Biochemist: The site is a largely helical patch of hydrophobic side chains with charged groups around its edge, so a binder has to cover the greasy part without stranding a charge. What are the molecules?

Structural biologist: The target is a bacterial VapC family toxin from a type II toxin-antitoxin system, and the binder is a 69-residue minibinder. Every structure and outcome here is computed, with no lab measurement behind it.

Biochemist: Here are the sequences.

Target: MEPRRVLIDTNVVLWAASDTHRLSRRARSTLNDAATRPWLSAVTGVEIATKVAIGKLRLDLPAGEFIAEGSRSLGAAVLPVTMEHALGVSDLPMHHRDPFDRLLVAQARSEGLAILTADRVFARYDVEVIW

Starting binder: MKELFKLMFKAFQNESEEKREESFEKIFEKYKEYAKEQGMDEDEAFESFSALRIIAYLAFKNNGYDKLN

A model of the two together, with the target as the first chain:
Amino acid sequence: MEPRRVLIDTNVVLWAASDTHRLSRRARSTLNDAATRPWLSAVTGVEIATKVAIGKLRLDLPAGEFIAEGSRSLGAAVLPVTMEHALGVSDLPMHHRDPFDRLLVAQARSEGLAILTADRVFARYDVEVIW
Amino acid sequence: MKELFKLMFKAFQNESEEKREESFEKIFEKYKEYAKEQGMDEDEAFESFSALRIIAYLAFKNNGYDKLN
């Protein structure tokens, strides 16, 4: 049985921490399945840390602790960002305008990961979407 | 926006901090056009650009082909 290798969208990290009712049944099932190999991107970490620093996102913990606890709680490994990931953004059609989302797509394509996300725009790329 | 990370990586190769900042200023002006198309105000554009610059720096430092095990 192949492990389900999954890249977690930024909103899913936030919802898993405090708004689990916003996760779909399939998303919760995927995250609870011991065969799932979840990944949390460094891109998501930077996005969250930046938004907290400028007051656009409020967390009960400092951003670094929130990311560490989220990674531990989800059993997620951290996916570093590479030049290959970043340059892969230039090959994507312009379905997302949000550069953070485009980076996640580029990472998923490069690493062969499905994306766990409620955002249906992700399905327009050549990546597997779970929701 | 297609060339954003390529331009940022070239900017990090500058030896002079002054020239590097000049390069990022030019990149940011192009980015603001893209951000406006996404409906971002100027503060949102600056905030997202700053985060993308951090991401590009991390990618530049890693310099390539890290693979999942």
């Amino acid at each position: 049985m192949e492990p389900r290798r999954v890249l977690i969208d930024t909103n899913v990290v936030l919802w898993a921490a405090s708004d689990t009712h916003r996760l779909s049944r399939r998303a919760r099932s995927t995250l609870n399945d011991a065969a799932t190999r979840p990944w949390l991107s460094a891109v998501t970490g930077v996005e969250i840390a930046t938004k907290v620093a400028i007051g656009k996102l409020r967390l009960d913990l400092p951003a670094g602790e929130f990311i560490a606890e989220g990674s531990r709680s989800l059993g997620a490994a951290v996916l570093p960002v590479t030049m290959e990931h970043a340059l892969g953004v230039s090959d994507l059609p312009m379905h997302h305008r949000d550069p953070f989302d485009r980076l996640l797509v580029a990472q998923a394509r490069s690493e062969g990961l499905a994306i766990l996300t409620a955002d249906r725009v992700f399905a327009r790329y050549d990546v597997e979407v779970i929701w | 926006m297609k060339e954003l990370f390529k331009l940022m990586f070239k900017a990090f190769q500058n030896e002079s901090e002054e020239k590097r900042e000049e390069s990022f200023e030019k990149i940011f002006e192009k980015y603001k056009e893209y951000a406006k198309e996404q409906g971002m105000d100027e503060d949102e554009a600056f905030e997202s650009f700053s985060a993308l610059r951090i991401i590009a720096y991390l990618a530049f430092k890693n310099n390539g082909y890290d693979k999942l095990n």

Each round mutates the parent sequence, meaning the best design so far, and is judged against it. How does L52Y, in the binder's third helix, affect the thermodynamic favourability of binding?

Structural biologist: It is predicted to go up by a lot. Leucine lies against the target's P99 and F100. Tyrosine keeps P99 and hydrogen bonds to the target's R102, so a ring with a polar tip seems to suit this border between hydrophobic and charged surface. The pose also shifts, and the binder's E44 gains a salt bridge to the target's R97, so the benefit may not all be local. L52Y enters the parent sequence.

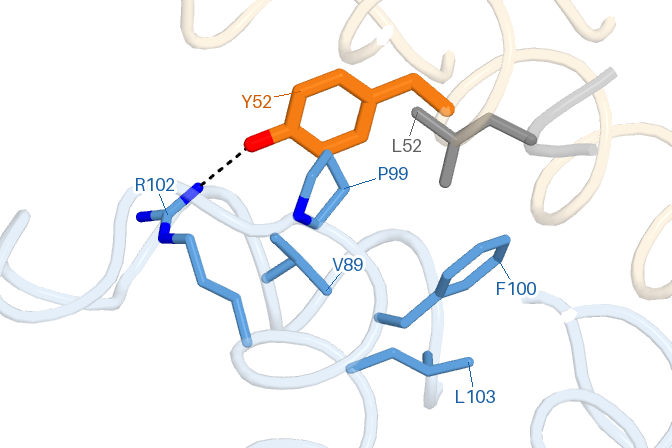
L52Y, with the old side chain in gray, the new one in orange, and target residues including P99, F100 and R102 in blue. Only one of the repeated predictions is pictured each time, with dashes for its possible hydrogen bonds; the text goes by what most predictions agree on, which may be fewer bonds.

Biochemist: Would you classify predicted binding with Y52V as increased, decreased or unchanged?

Structural biologist: Sharply decreased. Valine still touches the target's P99 but has neither the reach nor the hydroxyl to engage R102. A few new contacts elsewhere do not compensate, and tyrosine stays.

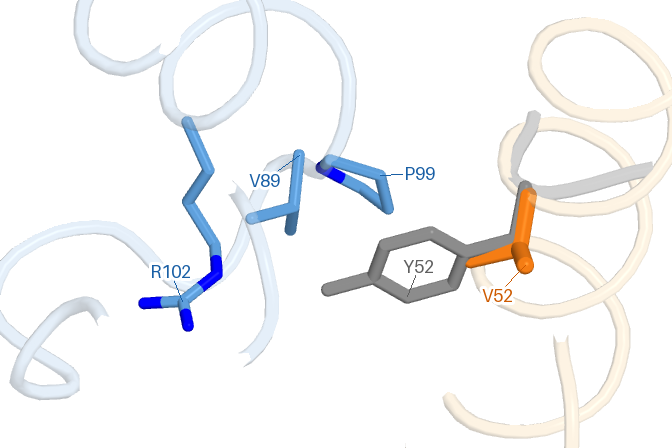
Y52V beside the target's V89, P99 and R102.

Biochemist: Is I55L, further along that helix, an upgrade?

Structural biologist: No, a predicted downgrade. Isoleucine sits among the target's A86, P99, F100 and L103. Leucine keeps the last two but trades A86 and P99 for V43 and V46, while the binder's L58 leaves the target's V81. These side chains are isomers, so the hollow appears to care about shape as well as hydrophobicity.

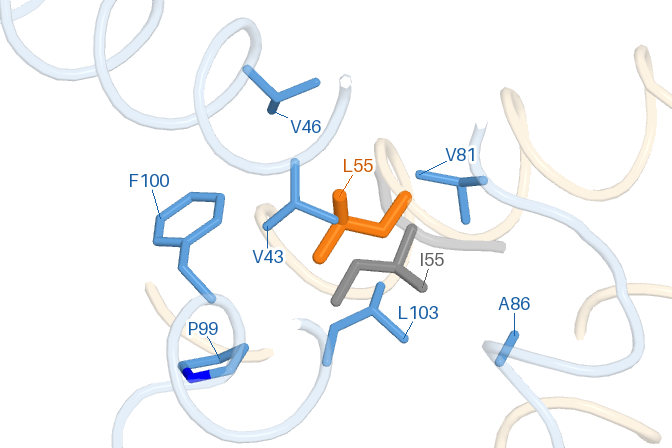
I55L among the target's V43, V46, A86, P99, F100 and L103.

Biochemist: Sort F9E, in the first helix: stronger binder, weaker binder or no change?

Structural biologist: Weaker binder, by prediction. Phenylalanine covers the target's M83 and L87, whereas glutamate reaches only M83, and the binder's F5 loses the target's V89. A carboxylate probably pays to shed water here and finds no charged partner in return.

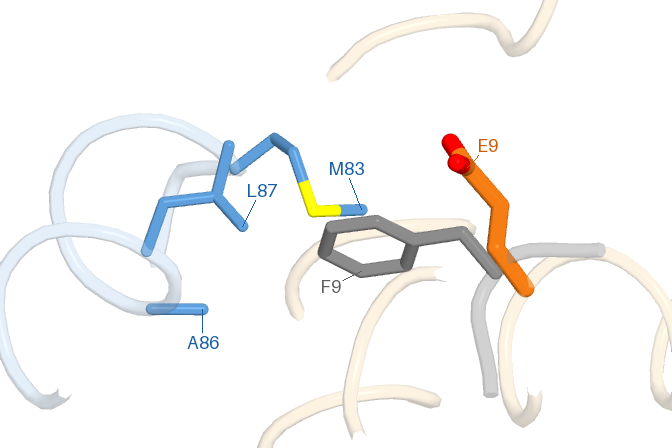
F9E next to the target's M83, A86 and L87.

Biochemist: Is N62A, in the third helix, a gain, a loss or neutral?

Structural biologist: A predicted loss. Asparagine hydrogen bonds to the backbone of the target's V81, which alanine only grazes, and the binder's A59 loses its hold on V81 too. Either the missing bond or the smaller side chain could be responsible.

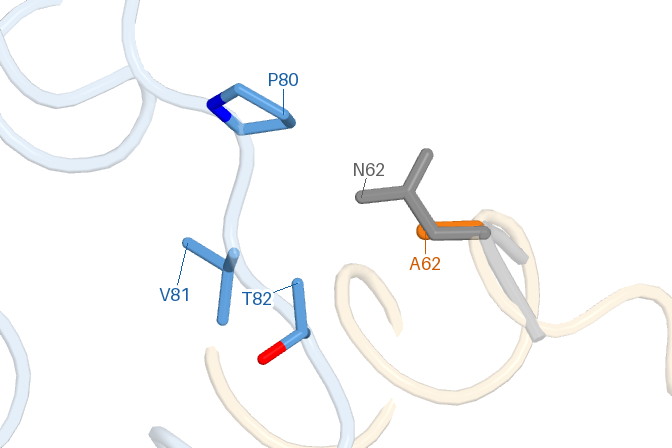
N62A by the target's P80, V81 and T82.

Biochemist: What does F5W, in the first helix, do to the favourability of binding?

Structural biologist: It is essentially unaffected in the prediction. Phenylalanine rests on the target's A86 and V89. Tryptophan keeps both, adds L87 and L103, and hydrogen bonds to the A86 backbone. However, the binder's Y52 loses its bond to the target's R102, and I55 slips off the target's A86 and P99. Gains and losses may cancel, and the parent sequence keeps F5.

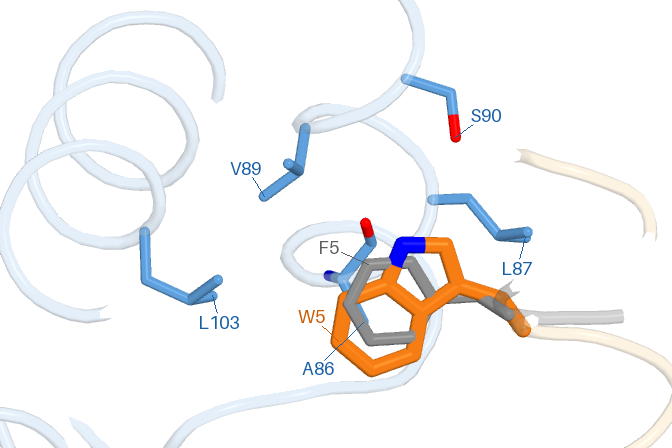
F5W with the target's A86, L87, V89 and L103.

Biochemist: How would you classify Q38W+E44W, in the second and third helices?

Structural biologist: Predicted binding is about unchanged. Q38 makes a backbone hydrogen bond with the target's R97, and E44 makes the salt bridge to it. In their place, W38 leans on the target's M94 and W44 on R97. Packing may be replacing polar contacts evenly, though the two mutations cannot be judged separately. Neither is kept.

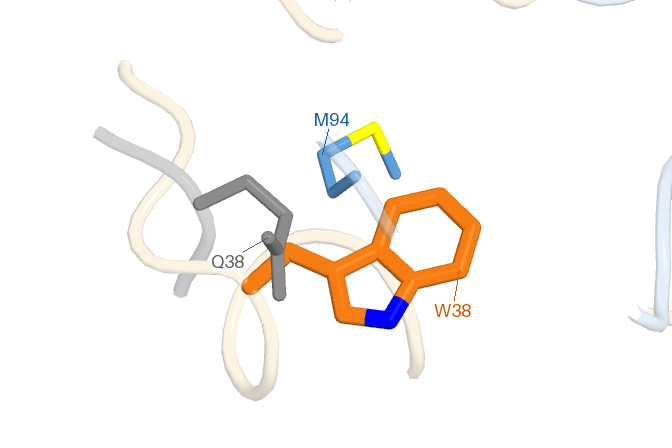
Q38W, one of the paired mutations, near the target's M94.

Biochemist: Is G39S, in the loop after the second helix, an upgrade?

Structural biologist: No, more of a sidegrade in the prediction. Glycine and serine both just brush the target's R97. The added hydroxyl finds no partner on the target, and glycine remains.

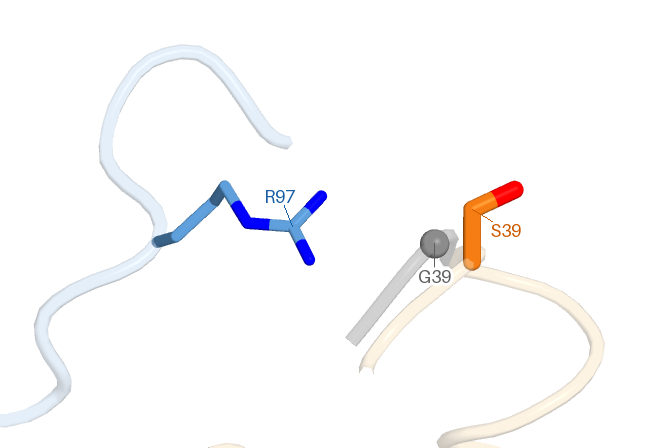
G39S near the target's R97.

Biochemist: Which bin does K2R+M40F go in, with one mutation in the first helix and one in that loop?

Structural biologist: Stronger binder, as modelled. K2 scarcely reaches the target's S90, while arginine lies along L87, makes a backbone hydrogen bond with S90 and pairs with D91. M40 only skims the target's R97, while phenylalanine packs against both M94 and R97. A flat ring is a plausible partner for methionine and arginine, but this round cannot divide the credit. Both mutations join the parent sequence.

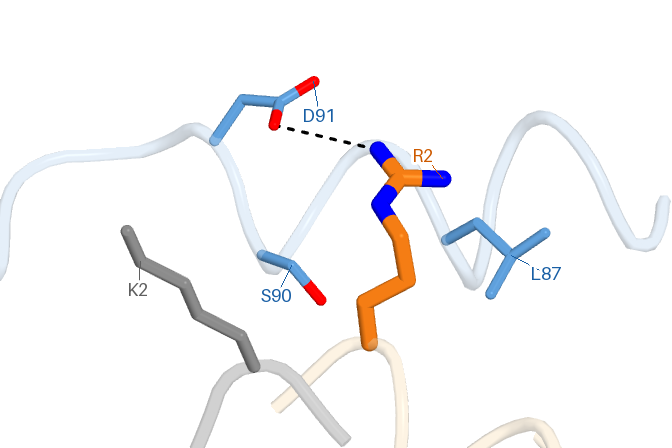
K2R, one of the paired mutations, with the target's L87, S90 and D91.

Biochemist: How would you label N62V?

Structural biologist: Neutral, in the prediction. Valine gives up the hydrogen bond to the target's V81 backbone and only lightly touches P80 and V81. That bond therefore looks dispensable, at least in this parent sequence. Alanine's trouble may have been its size, though valine's sparse contacts do not establish that. N62 stays.

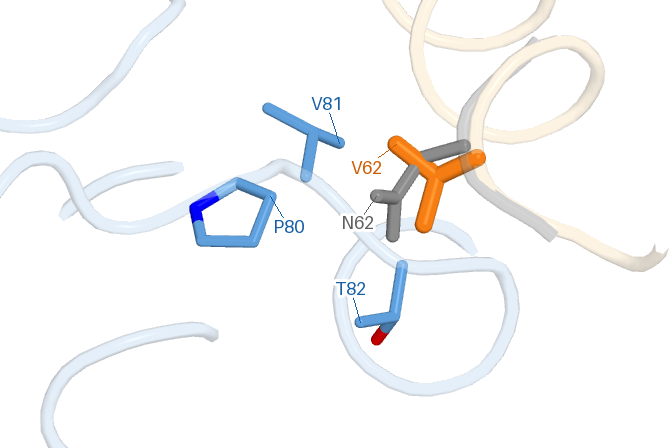
N62V by the target's P80, V81 and T82.

Biochemist: How does R2F affect the favourability of binding?

Structural biologist: It is predicted to be about the same. Arginine's contacts with the target's L87, S90 and D91 give way to a glancing touch on S90, so the salt bridge is apparently not essential. That hints that F40 matters more in the earlier pair, although M40F is never tested alone. R2 is retained.

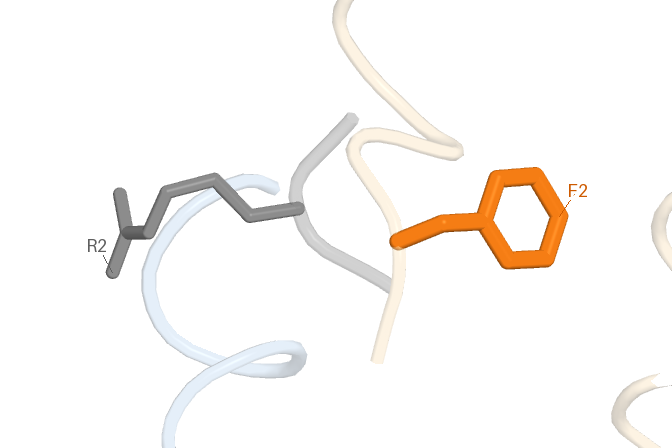
R2F, with the old binder laid onto the new pose and no target residue close enough to be drawn.

Biochemist: Does E44Y leave binding increased, decreased or unchanged?

Structural biologist: Decreased, the prediction says. Tyrosine exchanges the salt bridge with the target's R97 for packing on that residue and a hydrogen bond to its backbone. The binder's Y34 and Q38 also come away from the target's M94. Since tryptophan is tolerated here alongside Q38W, which touches M94, the cost may involve that lost packing as well as the charge.

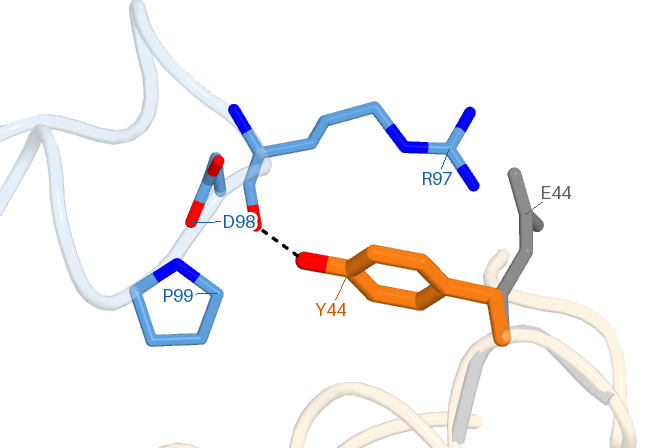
E44Y with the target's R97, D98 and P99.

Biochemist: Is G39N an upgrade?

Structural biologist: No, a predicted sidegrade. In this parent sequence G39 has a backbone hydrogen bond with the target's R97, and asparagine simply preserves it. As with serine, the side chain seems to add nothing, so glycine stays.

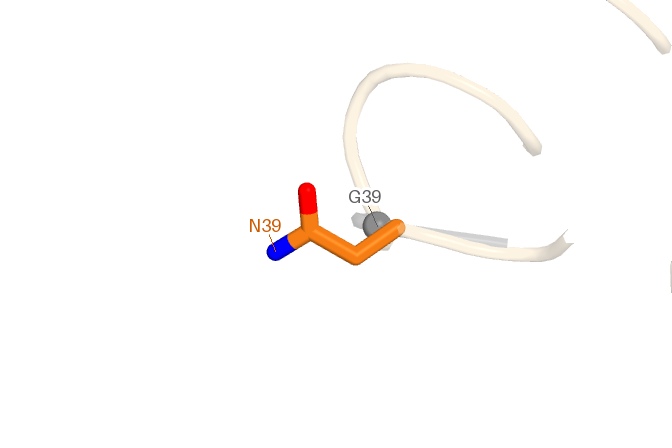
G39N, with no target residue close enough to be drawn.

Biochemist: Where would you sort Y52V now that the parent sequence carries R2 and F40?

Structural biologist: Much weaker binder, again by prediction. Tyrosine now touches the target's V89 as well as P99 and R102, and valine keeps only P99. The mutations elsewhere do not seem to make up for a short side chain here.

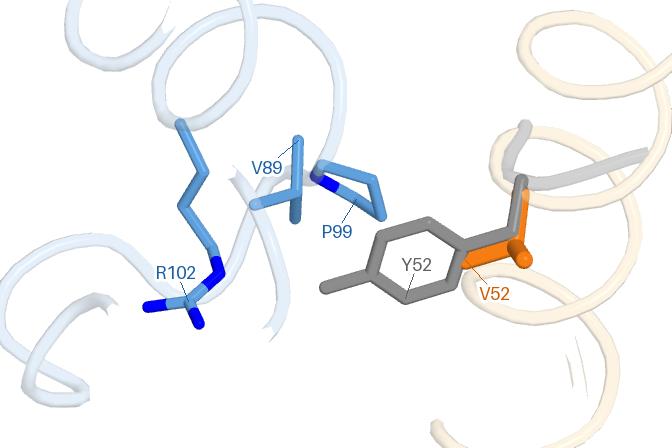
Y52V in the updated binder, beside the target's V89, P99 and R102.

Biochemist: And Y52L, restoring the starting residue: gain, loss or neutral?

Structural biologist: A large predicted loss. Leucine also holds only the target's P99, giving up V89 and R102, and a new salt bridge from the binder's E47 to the target's K56 does not rescue it. Both aliphatic residues fall far short of tyrosine. Because the F5W variant loses the R102 bond at no net cost, I suspect the ring matters along with the hydroxyl.

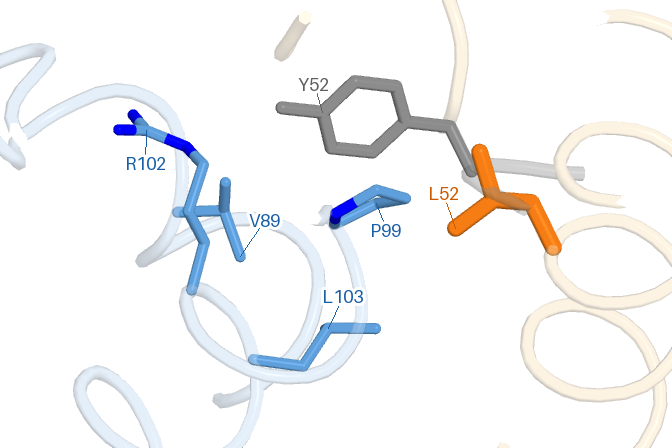
Y52L among the target's V89, P99, R102 and L103.

Biochemist: What happens to the favourability of binding with A51R, in the third helix?

Structural biologist: It is predicted to go up. Alanine touches the target's P99 and F100. Arginine keeps both, packs along D98 and forms salt bridges with the target's E47 and D98. Its hydrocarbon stem can cover nonpolar surface while its charged end reaches the acids, which probably outweighs the binder's Y52 losing the target's V89. A51R is kept.

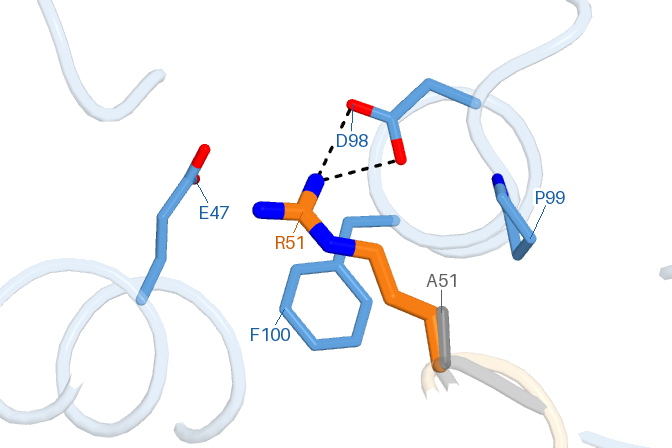
A51R with the target's E47, D98, P99 and F100.

Biochemist: Which design comes out best overall?

Structural biologist: The one carrying K2R+M40F+A51R+L52Y. It is predicted to bind far better than the starting design, and its interface is modelled with confidence.

Final binder: MRELFKLMFKAFQNESEEKREESFEKIFEKYKEYAKEQGFDEDEAFESFSRYRIIAYLAFKNNGYDKLN

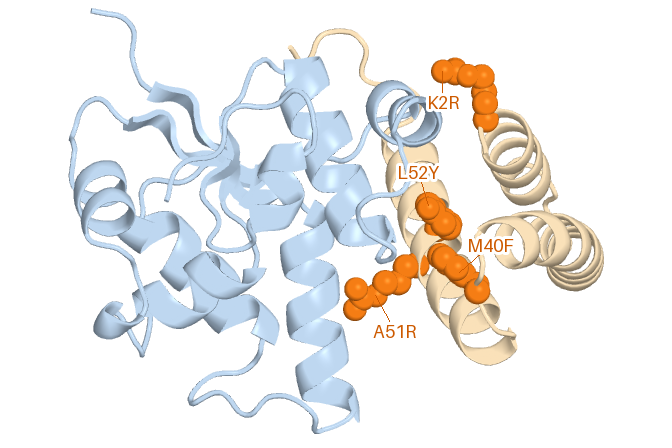
The final complex, with the target in pale blue, the binder in pale orange and the side chains that differ from the start as orange spheres.

Biochemist: So what does this target want from a binder?

Structural biologist: The predictions favor a well-fitted hydrophobic centre with long side chains reaching the charges around it. The clearest preference is tyrosine at binder position 52, spanning the target's P99 and R102. Beside it they favor arginine at 51, facing the target's E47 and D98, and isoleucine at 55, against A86, P99, F100 and L103. Aromatic rings at 5 and 9 cover the target's helix from M83 to V89.

Around the target's M94 and R97, they favor glutamate at 44 and phenylalanine at 40, the latter supported only together with arginine at 2. Positions 2 and 39 tolerate the alternatives tried, and 62 accepts asparagine or valine. They argue against valine or leucine at 52, leucine at 55, glutamate at 9, alanine at 62 and tyrosine at 44.